Variants of a nanobody against a DsrE family protein

The target is a DsrE family protein: MKVAYVISSDNSRKILRDMIIPQLEQGIHGAEVVGMFFVFDNTFMLLEGTEIGERLSALHEKTGMVLLACDQCAIEREIQDRLVSGAAIGCFPILYPTLGSAGAEQIITL

The starting nanobody, numbered sequentially along its chain: EVQLVESGGGVVQPGGSLRLSCAASGFPIRYRSMYWYRQAAGIERELIARISWIDRLDYVDSVKGRFTISRDNSENTMYLQMNSLRAEDTGLYYCAKLHQLVLFGKEFIWGQGTLVTVSS

Here is the predicted structure of the unmutated complex.
């Protein structure tokens, strides 16, 4: 099953760091994650040099998983030029066709 | 206004050295990712070196061990030290500031370029 995550809550950081990312690295997550979309302060997780961002960048290189930060959120925070390799800024209209092309079957908001 | 001005290009013999400078204005380079690209005649610009906003250094394989990127935050200037120059290093050298990361690439703000010619 192909899934995408919208990373929107304060709890999303711990879920990613402690559960989803280790499971993806170990190949035991149970679903194929084709994309992640980060909004608000969660966009900081994609900063170059952060633990979460660097691990997601490595997963992107391995699997082609899409890493998008909300463009408005990233620009307001002045980080649109500081994201990890493989991450990009984008908007909802770009998100939907991108996830559709990747074959996402479920979109789960965290 | 963001501006990047390269200098230090010139003519040098194979095996020689040059130091390129990129003077930045309109922003502090300390907190930005900065790049050197080069363009040989008839070829697309190619990445040579990057210094990230956290000072992570990356080089294309063809220049590793010969070129060193650095910056002086107090002078707001980035450098490219080029040693053991070869004829294939000839080209127009650009510094660039990353403006933003988009889905299929990087958008840059570019300097005007400085010409490096390696010839006997």
């Amino acid at each position: 099953m192909k899934v995408a995550y919208v990373i929107s809550s304060d709890n999303s950081r711990k879920i990613l760091r402690d559960m989803i990312i280790p499971q993806l690295e170990q190949g035991i997550h149970g679903a194929e994650v084709v994309g992640m979309f980060f909004v608000f302060d969660n966009t900081f997780m994609l900063l170059e040099g952060t633990e979460i961002g660097e691990r997601l960048s490595a997963l992107h290189e391995k699997t082609g998983m899409v890493l998008l930060a909300c463009d408005q959120c990233a620009i307001e925070r002045e980080i649109q030029d500081r994201l990890v390799s493989g991450a990009a800024i984008g908007c909802f209209p770009i998100l939907y066709p991108t996830l559709g092309s990747a074959g996402a079957e479920q979109i789960i908001t965290l | 206004e963001v501006q990047l001005v390269e200098s230090g290009g010139g003519v040098v013999q194979p095996g020689g050295s040059l130091r390129l400078s990129c003077a930045a204005s309109g922003f502090p380079i300390r907190y930005r990712s900065m790049y050197w690209y080069r363009q040989a005649a008839g070829i697309e610009r190619e990445l040579i070196a990057r210094i990230s906003w956290i000072d992570r250094l990356d080089y294309v394989d063809s220049v590793k061990g010969r070129f060193t990127i650095s910056r002086d935050n107090s002078e707001n200037t980035m450098y490219l030290q080029m040693n053991s120059l070869r004829a294939e290093d000839t080209g127009l050298y650009y510094c660039a500031k990353l403006h933003q990361l988009v889905l299929f690439g990087k958008e840059f703000i570019w300097g005007q370029g400085t010409l490096v010619t390696v010839s006997s």

All structures and outcomes here are model predictions, and none comes from an experiment.

The first design combines p.Tyr31Phe in the binder's CDR1 with p.Leu103Arg in CDR3. Tyr31 makes a backbone hydrogen bond to target Arg82, and Leu103 grazes target Leu68, Ala88, Ile89, Ile94 and Thr98. In predicted binding, the pair makes the binder far inferior to the start, which is kept. The variant cannot be placed reliably on the target. A charge beside that largely nonpolar patch is a plausible cause, but the mutations aren't tested separately.

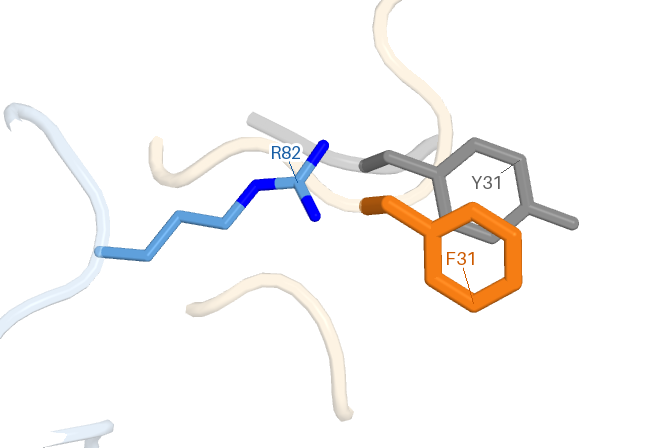
p.Tyr31Phe laid onto the earlier pose near target Arg82, with the old side chain gray, the new one orange and target residues blue. Only one of the repeated predictions is pictured each time, with dashes for its possible hydrogen bonds; the text counts only contacts that most of the models share.

Next is p.Leu101Met in CDR3, where the leucine rests against target Leu83 and its backbone hydrogen-bonds to the backbones of target Gln80 and Ile89. Checked computationally, it looks like an upgrade, and this becomes the best design so far. Methionine makes the same contacts, so they don't explain the gain, though its flexible side chain may fit more comfortably.

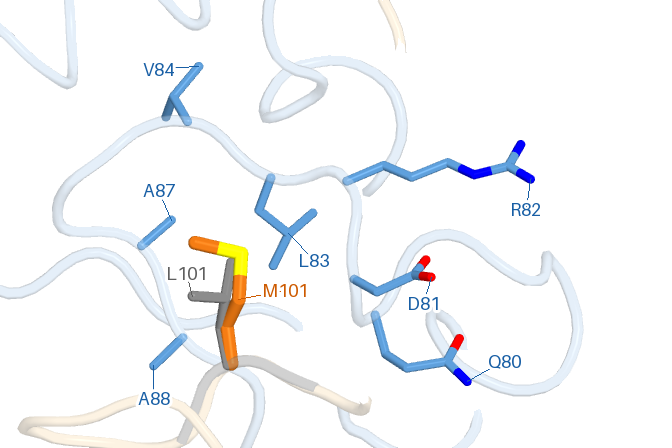
p.Leu101Met with target Gln80, Asp81, Leu83 and their neighbors.

On that background come p.His99Leu and p.Gln100Ala. Binder His99 only brushes target Gln80 and Asp81, while Gln100 lies against target Gln80 and Ile89. In the predictions, the pair appears to boost binding, and both carry forward. Leu99 stays peripheral, Ala100 keeps the Gln80 contact, and binder Val102 now meets target Ile89. A smaller residue at 100 may let the loop settle, but either mutation could be responsible.

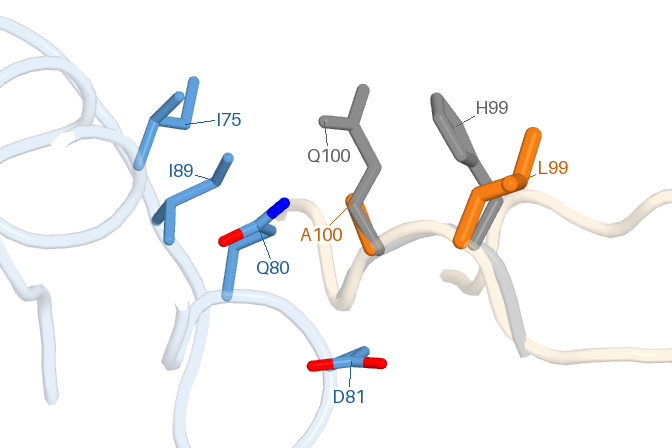
p.His99Leu and p.Gln100Ala with target Ile75, Gln80, Asp81 and Ile89.

With p.Met101Lys, a charged side chain replaces the methionine lying on target Leu83. Versus the best design so far, this is predicted to be the weaker binder, so Met101 stays. Lysine keeps the existing contacts and adds hydrogen bonds to the backbone of target Leu83 and Val84. These probably don't repay the cost of stripping water from its charge.

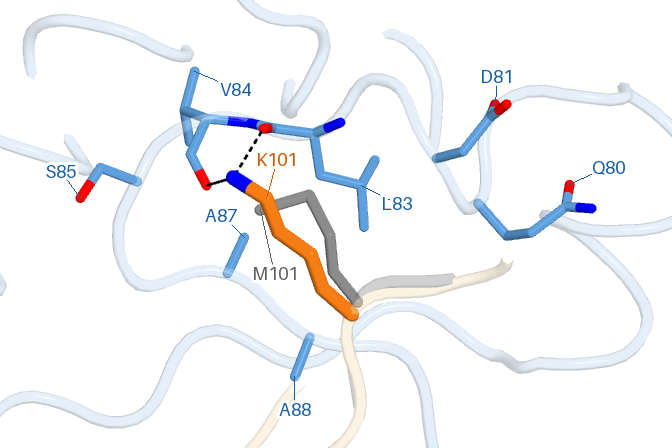
p.Met101Lys with target Gln80, Leu83, Val84 and their neighbors.

In CDR2, p.Trp53Asp replaces a tryptophan that hydrogen-bonds to target Glu48 and to the backbone of target Arg82, while also leaning on that arginine. The mutation is expected to make the binder far inferior to the best design so far. No dependable binding pose emerges. Aspartate likely gives up the ring's packing while bringing a negative charge close to Glu48.

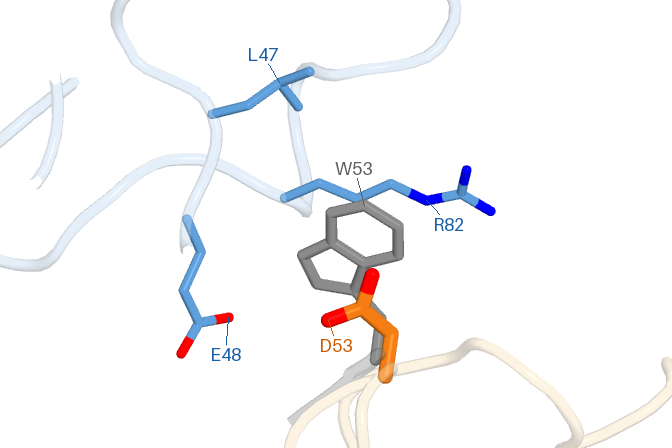
p.Trp53Asp laid onto the earlier pose, with target Leu47, Glu48 and Arg82.

The next design pairs p.Trp53Ser with p.Leu99His, changing the ring that spans target Glu48 and Arg82 and the leucine that skims target Gln80 and Asp81. In the model, it looks like a downgrade. Ser53 still bonds to Glu48 and touches Arg82, but loses the bond to Arg82's backbone, and His99 remains marginal. Binder Arg32 and Lys97 gain salt bridges to target Asp81, while binder Arg56 loses its hold on Glu48. That trade may be unfavorable, though neither mutation can be blamed alone.

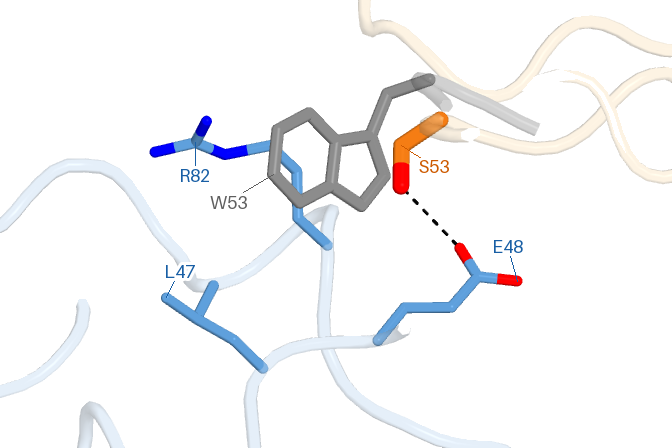
p.Trp53Ser with target Leu47, Glu48 and Arg82.

Also in CDR2, p.Arg56Asn changes an arginine that lies along target Glu48 and forms salt bridges with it and target Glu54. By the calculation, this appears to compromise binding. Asparagine manages a hydrogen bond to Glu48, but a neutral amide is presumably a poorer match for these acidic side chains.

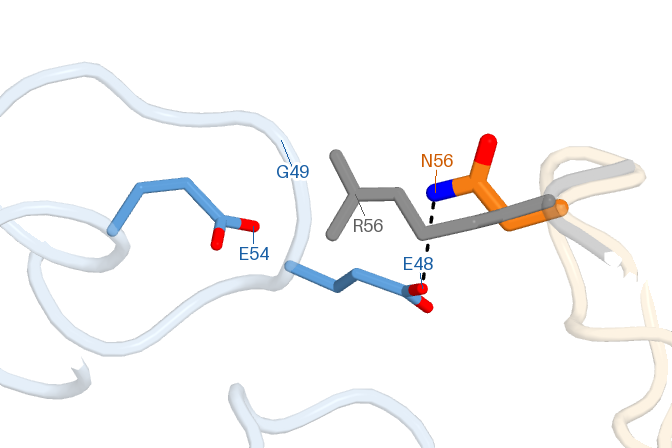
p.Arg56Asn with target Glu48, Gly49 and Glu54.

Back in CDR3, p.Ala100Gly removes the methyl group of a residue sitting against target Gln80. Versus the best design so far, the variant is predicted to bind far more weakly. Gly100 hardly reaches target Gln80 and Asp81, and binder Val102 comes off target Ile89. Beyond the lost packing, glycine may make this stretch of loop too floppy.

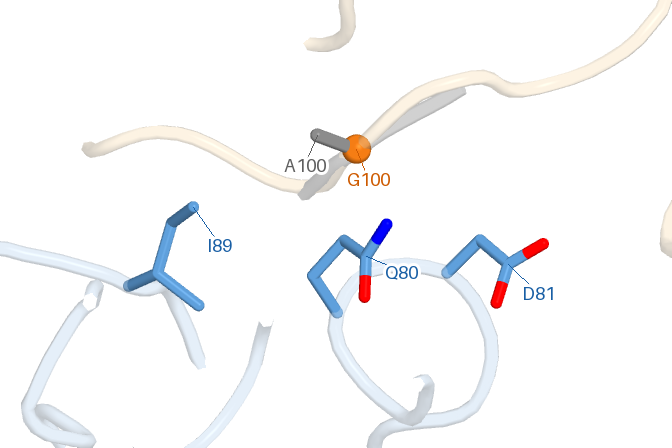
p.Ala100Gly with target Gln80, Asp81 and Ile89.

Then p.Arg56Ser revisits the arginine that bridges target Glu48 and Glu54. In modelled binding, it leaves the binder inferior to the best design so far. Serine scarcely contacts Glu48, and binder Val102 again loses target Ile89. As with asparagine, the likely problem is the missing reach and positive charge.

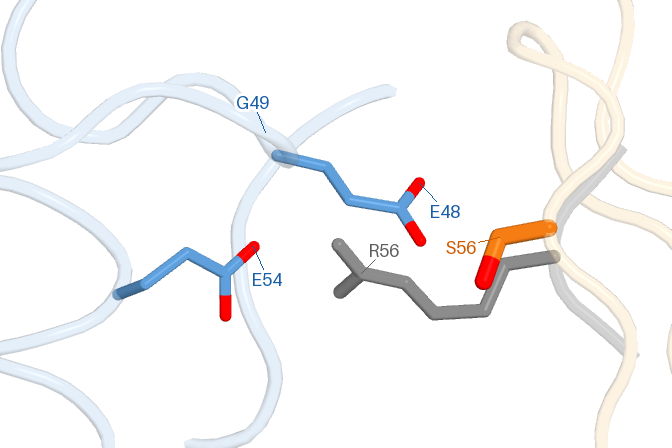
p.Arg56Ser with target Glu48, Gly49 and Glu54.

The mutation p.Trp53Leu puts an aliphatic side chain where tryptophan engages target Glu48 and Arg82. Checked computationally, it looks like a major downgrade, with no trustworthy placement on the target. Hydrophobicity alone seems insufficient here, since leucine has neither the broad flat ring nor its hydrogen-bond donor.

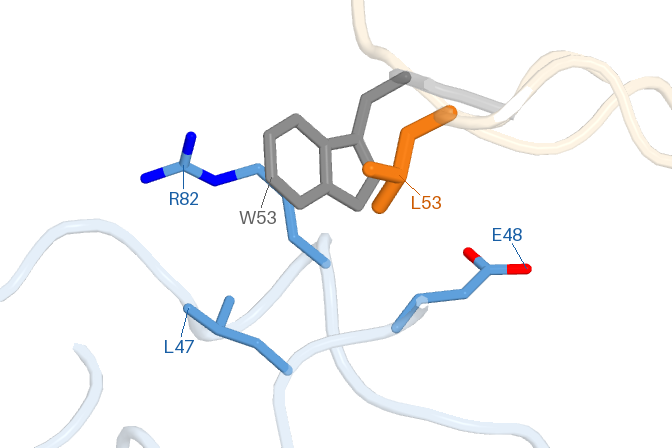
p.Trp53Leu with target Leu47, Glu48 and Arg82.

Next door, p.Ser52Tyr enlarges a CDR2 serine that hydrogen-bonds to target Glu48. In the predictions, it appears to compromise binding severely. The bound arrangement is too uncertain to read contacts from, but a tyrosine ring may crowd the binder residues gathered around Glu48.

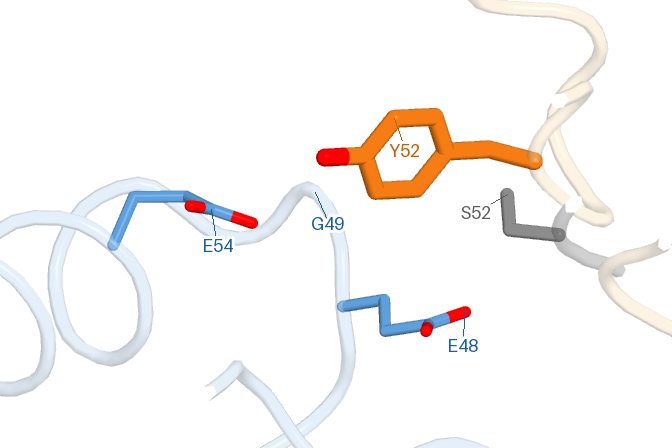
p.Ser52Tyr with target Glu48, Gly49 and Glu54.

In CDR1, p.Ser33Arg replaces a serine in slight contact with target Asp81. Against the best design so far, this is expected to be a much weaker binder. Arg33 gains a salt bridge to target Glu48 and a hydrogen bond to the backbone of target Leu83. However, binder Arg50 loses its salt bridge to Glu48, and binder Trp53 its hydrogen bond there, so the newcomer seems to displace better-placed partners.

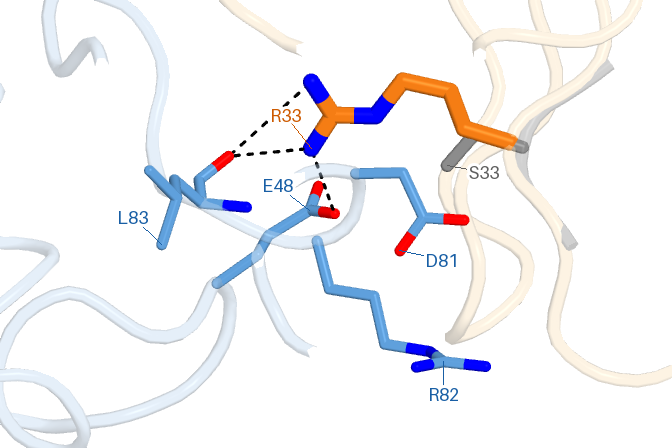
p.Ser33Arg with target Glu48, Asp81, Arg82 and Leu83.

Another design combines p.Tyr31Ser and p.Leu98Asp. Binder Tyr31 bonds through its backbone to target Arg82, and Leu98 in CDR3 rests on target Asp81. The pair makes the binder far inferior in predicted binding, and the model finds no convincing pose. Repulsion between the new aspartate and Asp81 is a reasonable guess, but losing the tyrosine ring could matter too.

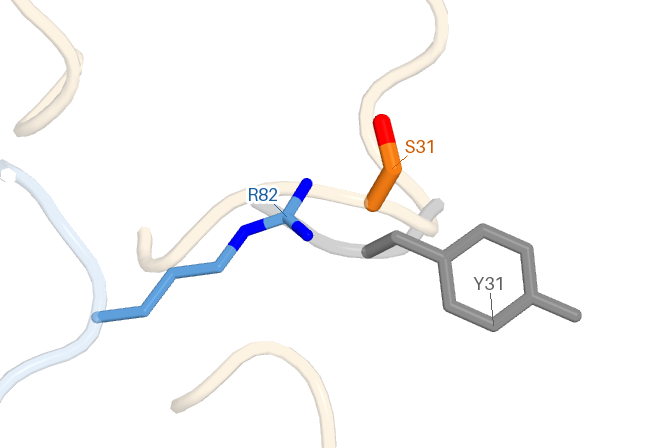
p.Tyr31Ser laid onto the earlier pose, with target Arg82.

Next, p.Ser33Ala comes with p.Met101Gln. The serine just reaches target Asp81, and the methionine lies on target Leu83. Computationally this looks like a wash, and neither mutation is kept. Ala33 stays marginal, while Gln101 retains methionine's contacts and adds hydrogen bonds to the backbone of target Leu83, Val84 and Ala87. Those gains may be offset by binder Trp53 losing its bond to target Glu48 and binder Val102 leaving target Ile89.

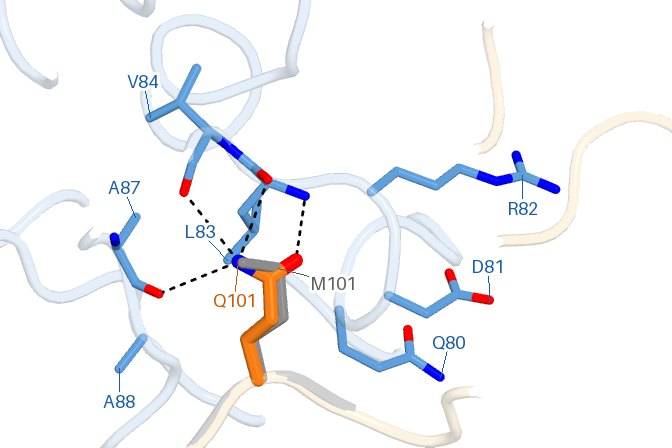
p.Met101Gln with target Leu83, Val84, Ala87 and their neighbors.

With p.Val102Tyr, an aromatic ring replaces the CDR3 valine that touches target Ile89. According to the model, this appears to boost binding, giving a new best design so far. Tyr102 still lies on Ile89, and the gains show up beside it: binder Met101 now contacts target Asp81, while binder Leu103 settles on target Leu68 and forms a backbone-to-backbone hydrogen bond with Ile89. The larger side chain may seat the loop more snugly along the target's strand.

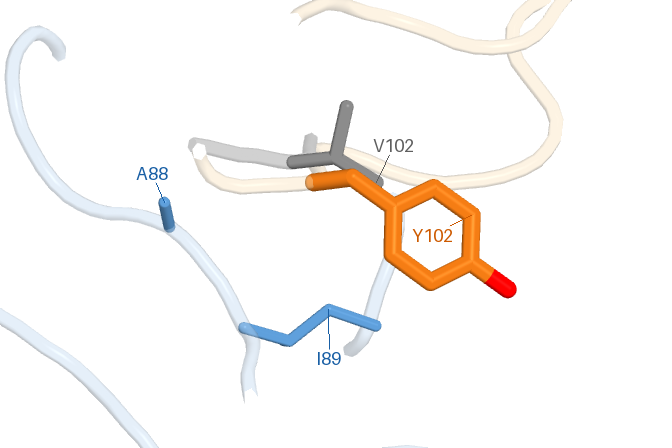
p.Val102Tyr with target Ala88 and Ile89.

From there, p.Leu103Arg is combined with p.Phe104Tyr. Binder Leu103 covers target Leu68, Ala88 and Thr98 and pairs with the Ile89 backbone, while Phe104 grazes target Ile94. Versus the best design so far, the variant is predicted to be a far weaker binder. Arg103 keeps only Thr98, and Tyr104 has no consistent target contact. Both designs containing Arg103 fare badly, which suggests this patch disfavors charge, although neither isolates it.

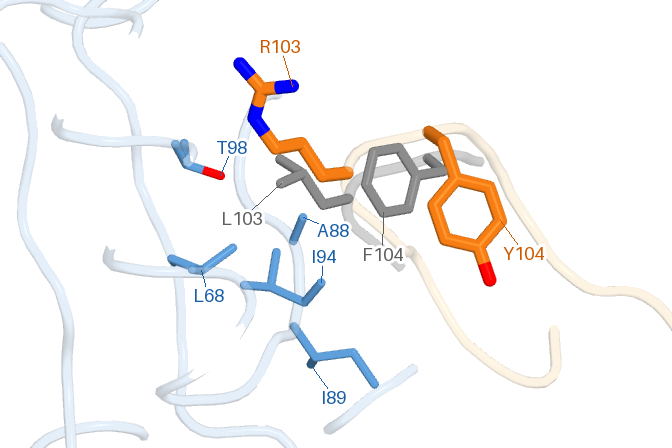
p.Leu103Arg and p.Phe104Tyr with target Leu68, Ala88, Ile89, Ile94 and Thr98.

The pair p.Met101Trp and p.Leu103Phe enlarges both the methionine on target Asp81 and Leu83 and the leucine on target Leu68, Ala88 and Thr98. In computed binding, the result is far inferior to the best design so far. Trp101 keeps its backbone bonds but loses its packing, whereas Phe103 keeps leucine's contacts and adds target Ile94. That hints that tryptophan is too bulky at 101, without clearing the phenylalanine.

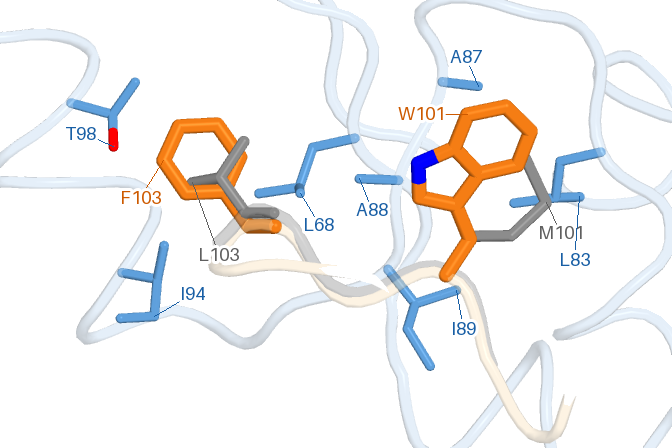
p.Met101Trp and p.Leu103Phe with target Leu68, Leu83, Ile89, Ile94 and their neighbors.

Now p.Met101Lys is tried alongside Tyr102, where the methionine touches target Asp81 and Leu83 and pairs with the backbones of target Gln80 and Ile89. Checked in the model, it looks like a downgrade. Lysine bonds to the backbone of target Val84 and Ala87 but loses the packing and the Gln80 bond. Binder Ser33 gains a bond to the Asp81 backbone, while binder Leu103 loses its bond to Ile89. Again, polar contacts seem not to pay for a charge here.

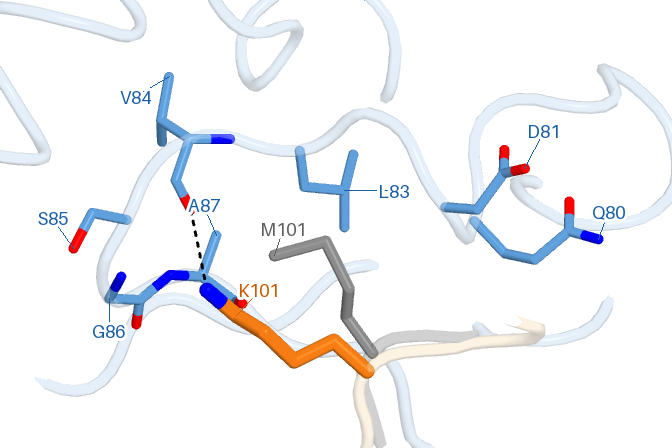
p.Met101Lys with target Gln80, Asp81, Leu83, Val84 and Ala87.

The top-ranked design carries p.His99Leu, p.Gln100Ala, p.Leu101Met and p.Val102Tyr. It is predicted to bind far better than the start, with moderate confidence in its interface. Its sequence is: EVQLVESGGGVVQPGGSLRLSCAASGFPIRYRSMYWYRQAAGIERELIARISWIDRLDYVDSVKGRFTISRDNSENTMYLQMNSLRAEDTGLYYCAKLLAMYLFGKEFIWGQGTLVTVSS

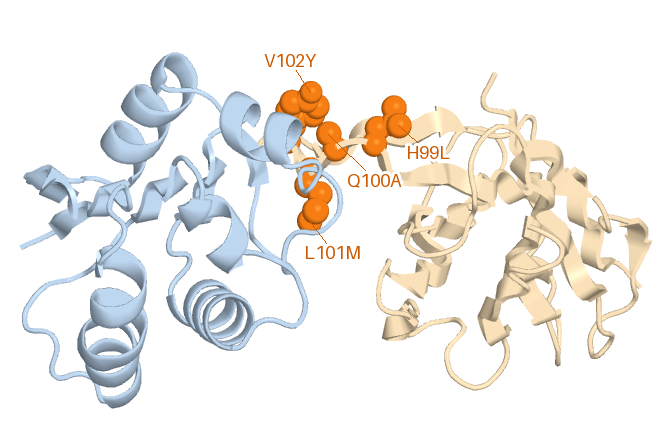
The whole final complex, with the target pale blue, the binder pale orange and side chains that differ from the start as orange spheres.

Against this target, the predictions favor a CDR3 that pairs its backbone with target Gln80 and Ile89 through binder positions 101 and 103. They prefer alanine to glycine at 100, methionine at 101 against target Leu83, tyrosine at 102 on target Ile89, and leucine at 103 on the patch around target Leu68. Glutamine may be tolerated at 101, and the separate value of Leu99 is unresolved.

In CDR2, they favor surrounding target Glu48 with binder Arg50, a small Ser52, a Trp53 that also holds target Arg82, and an Arg56 that also reaches target Glu54. They argue against lysine at binder position 101, arginine at 33 and bulk at 52, and less directly against aspartate at 98, tryptophan at 101 and arginine at 103. In these models, an extra hydrogen bond or salt bridge is no bargain when it disturbs the contacts already in place.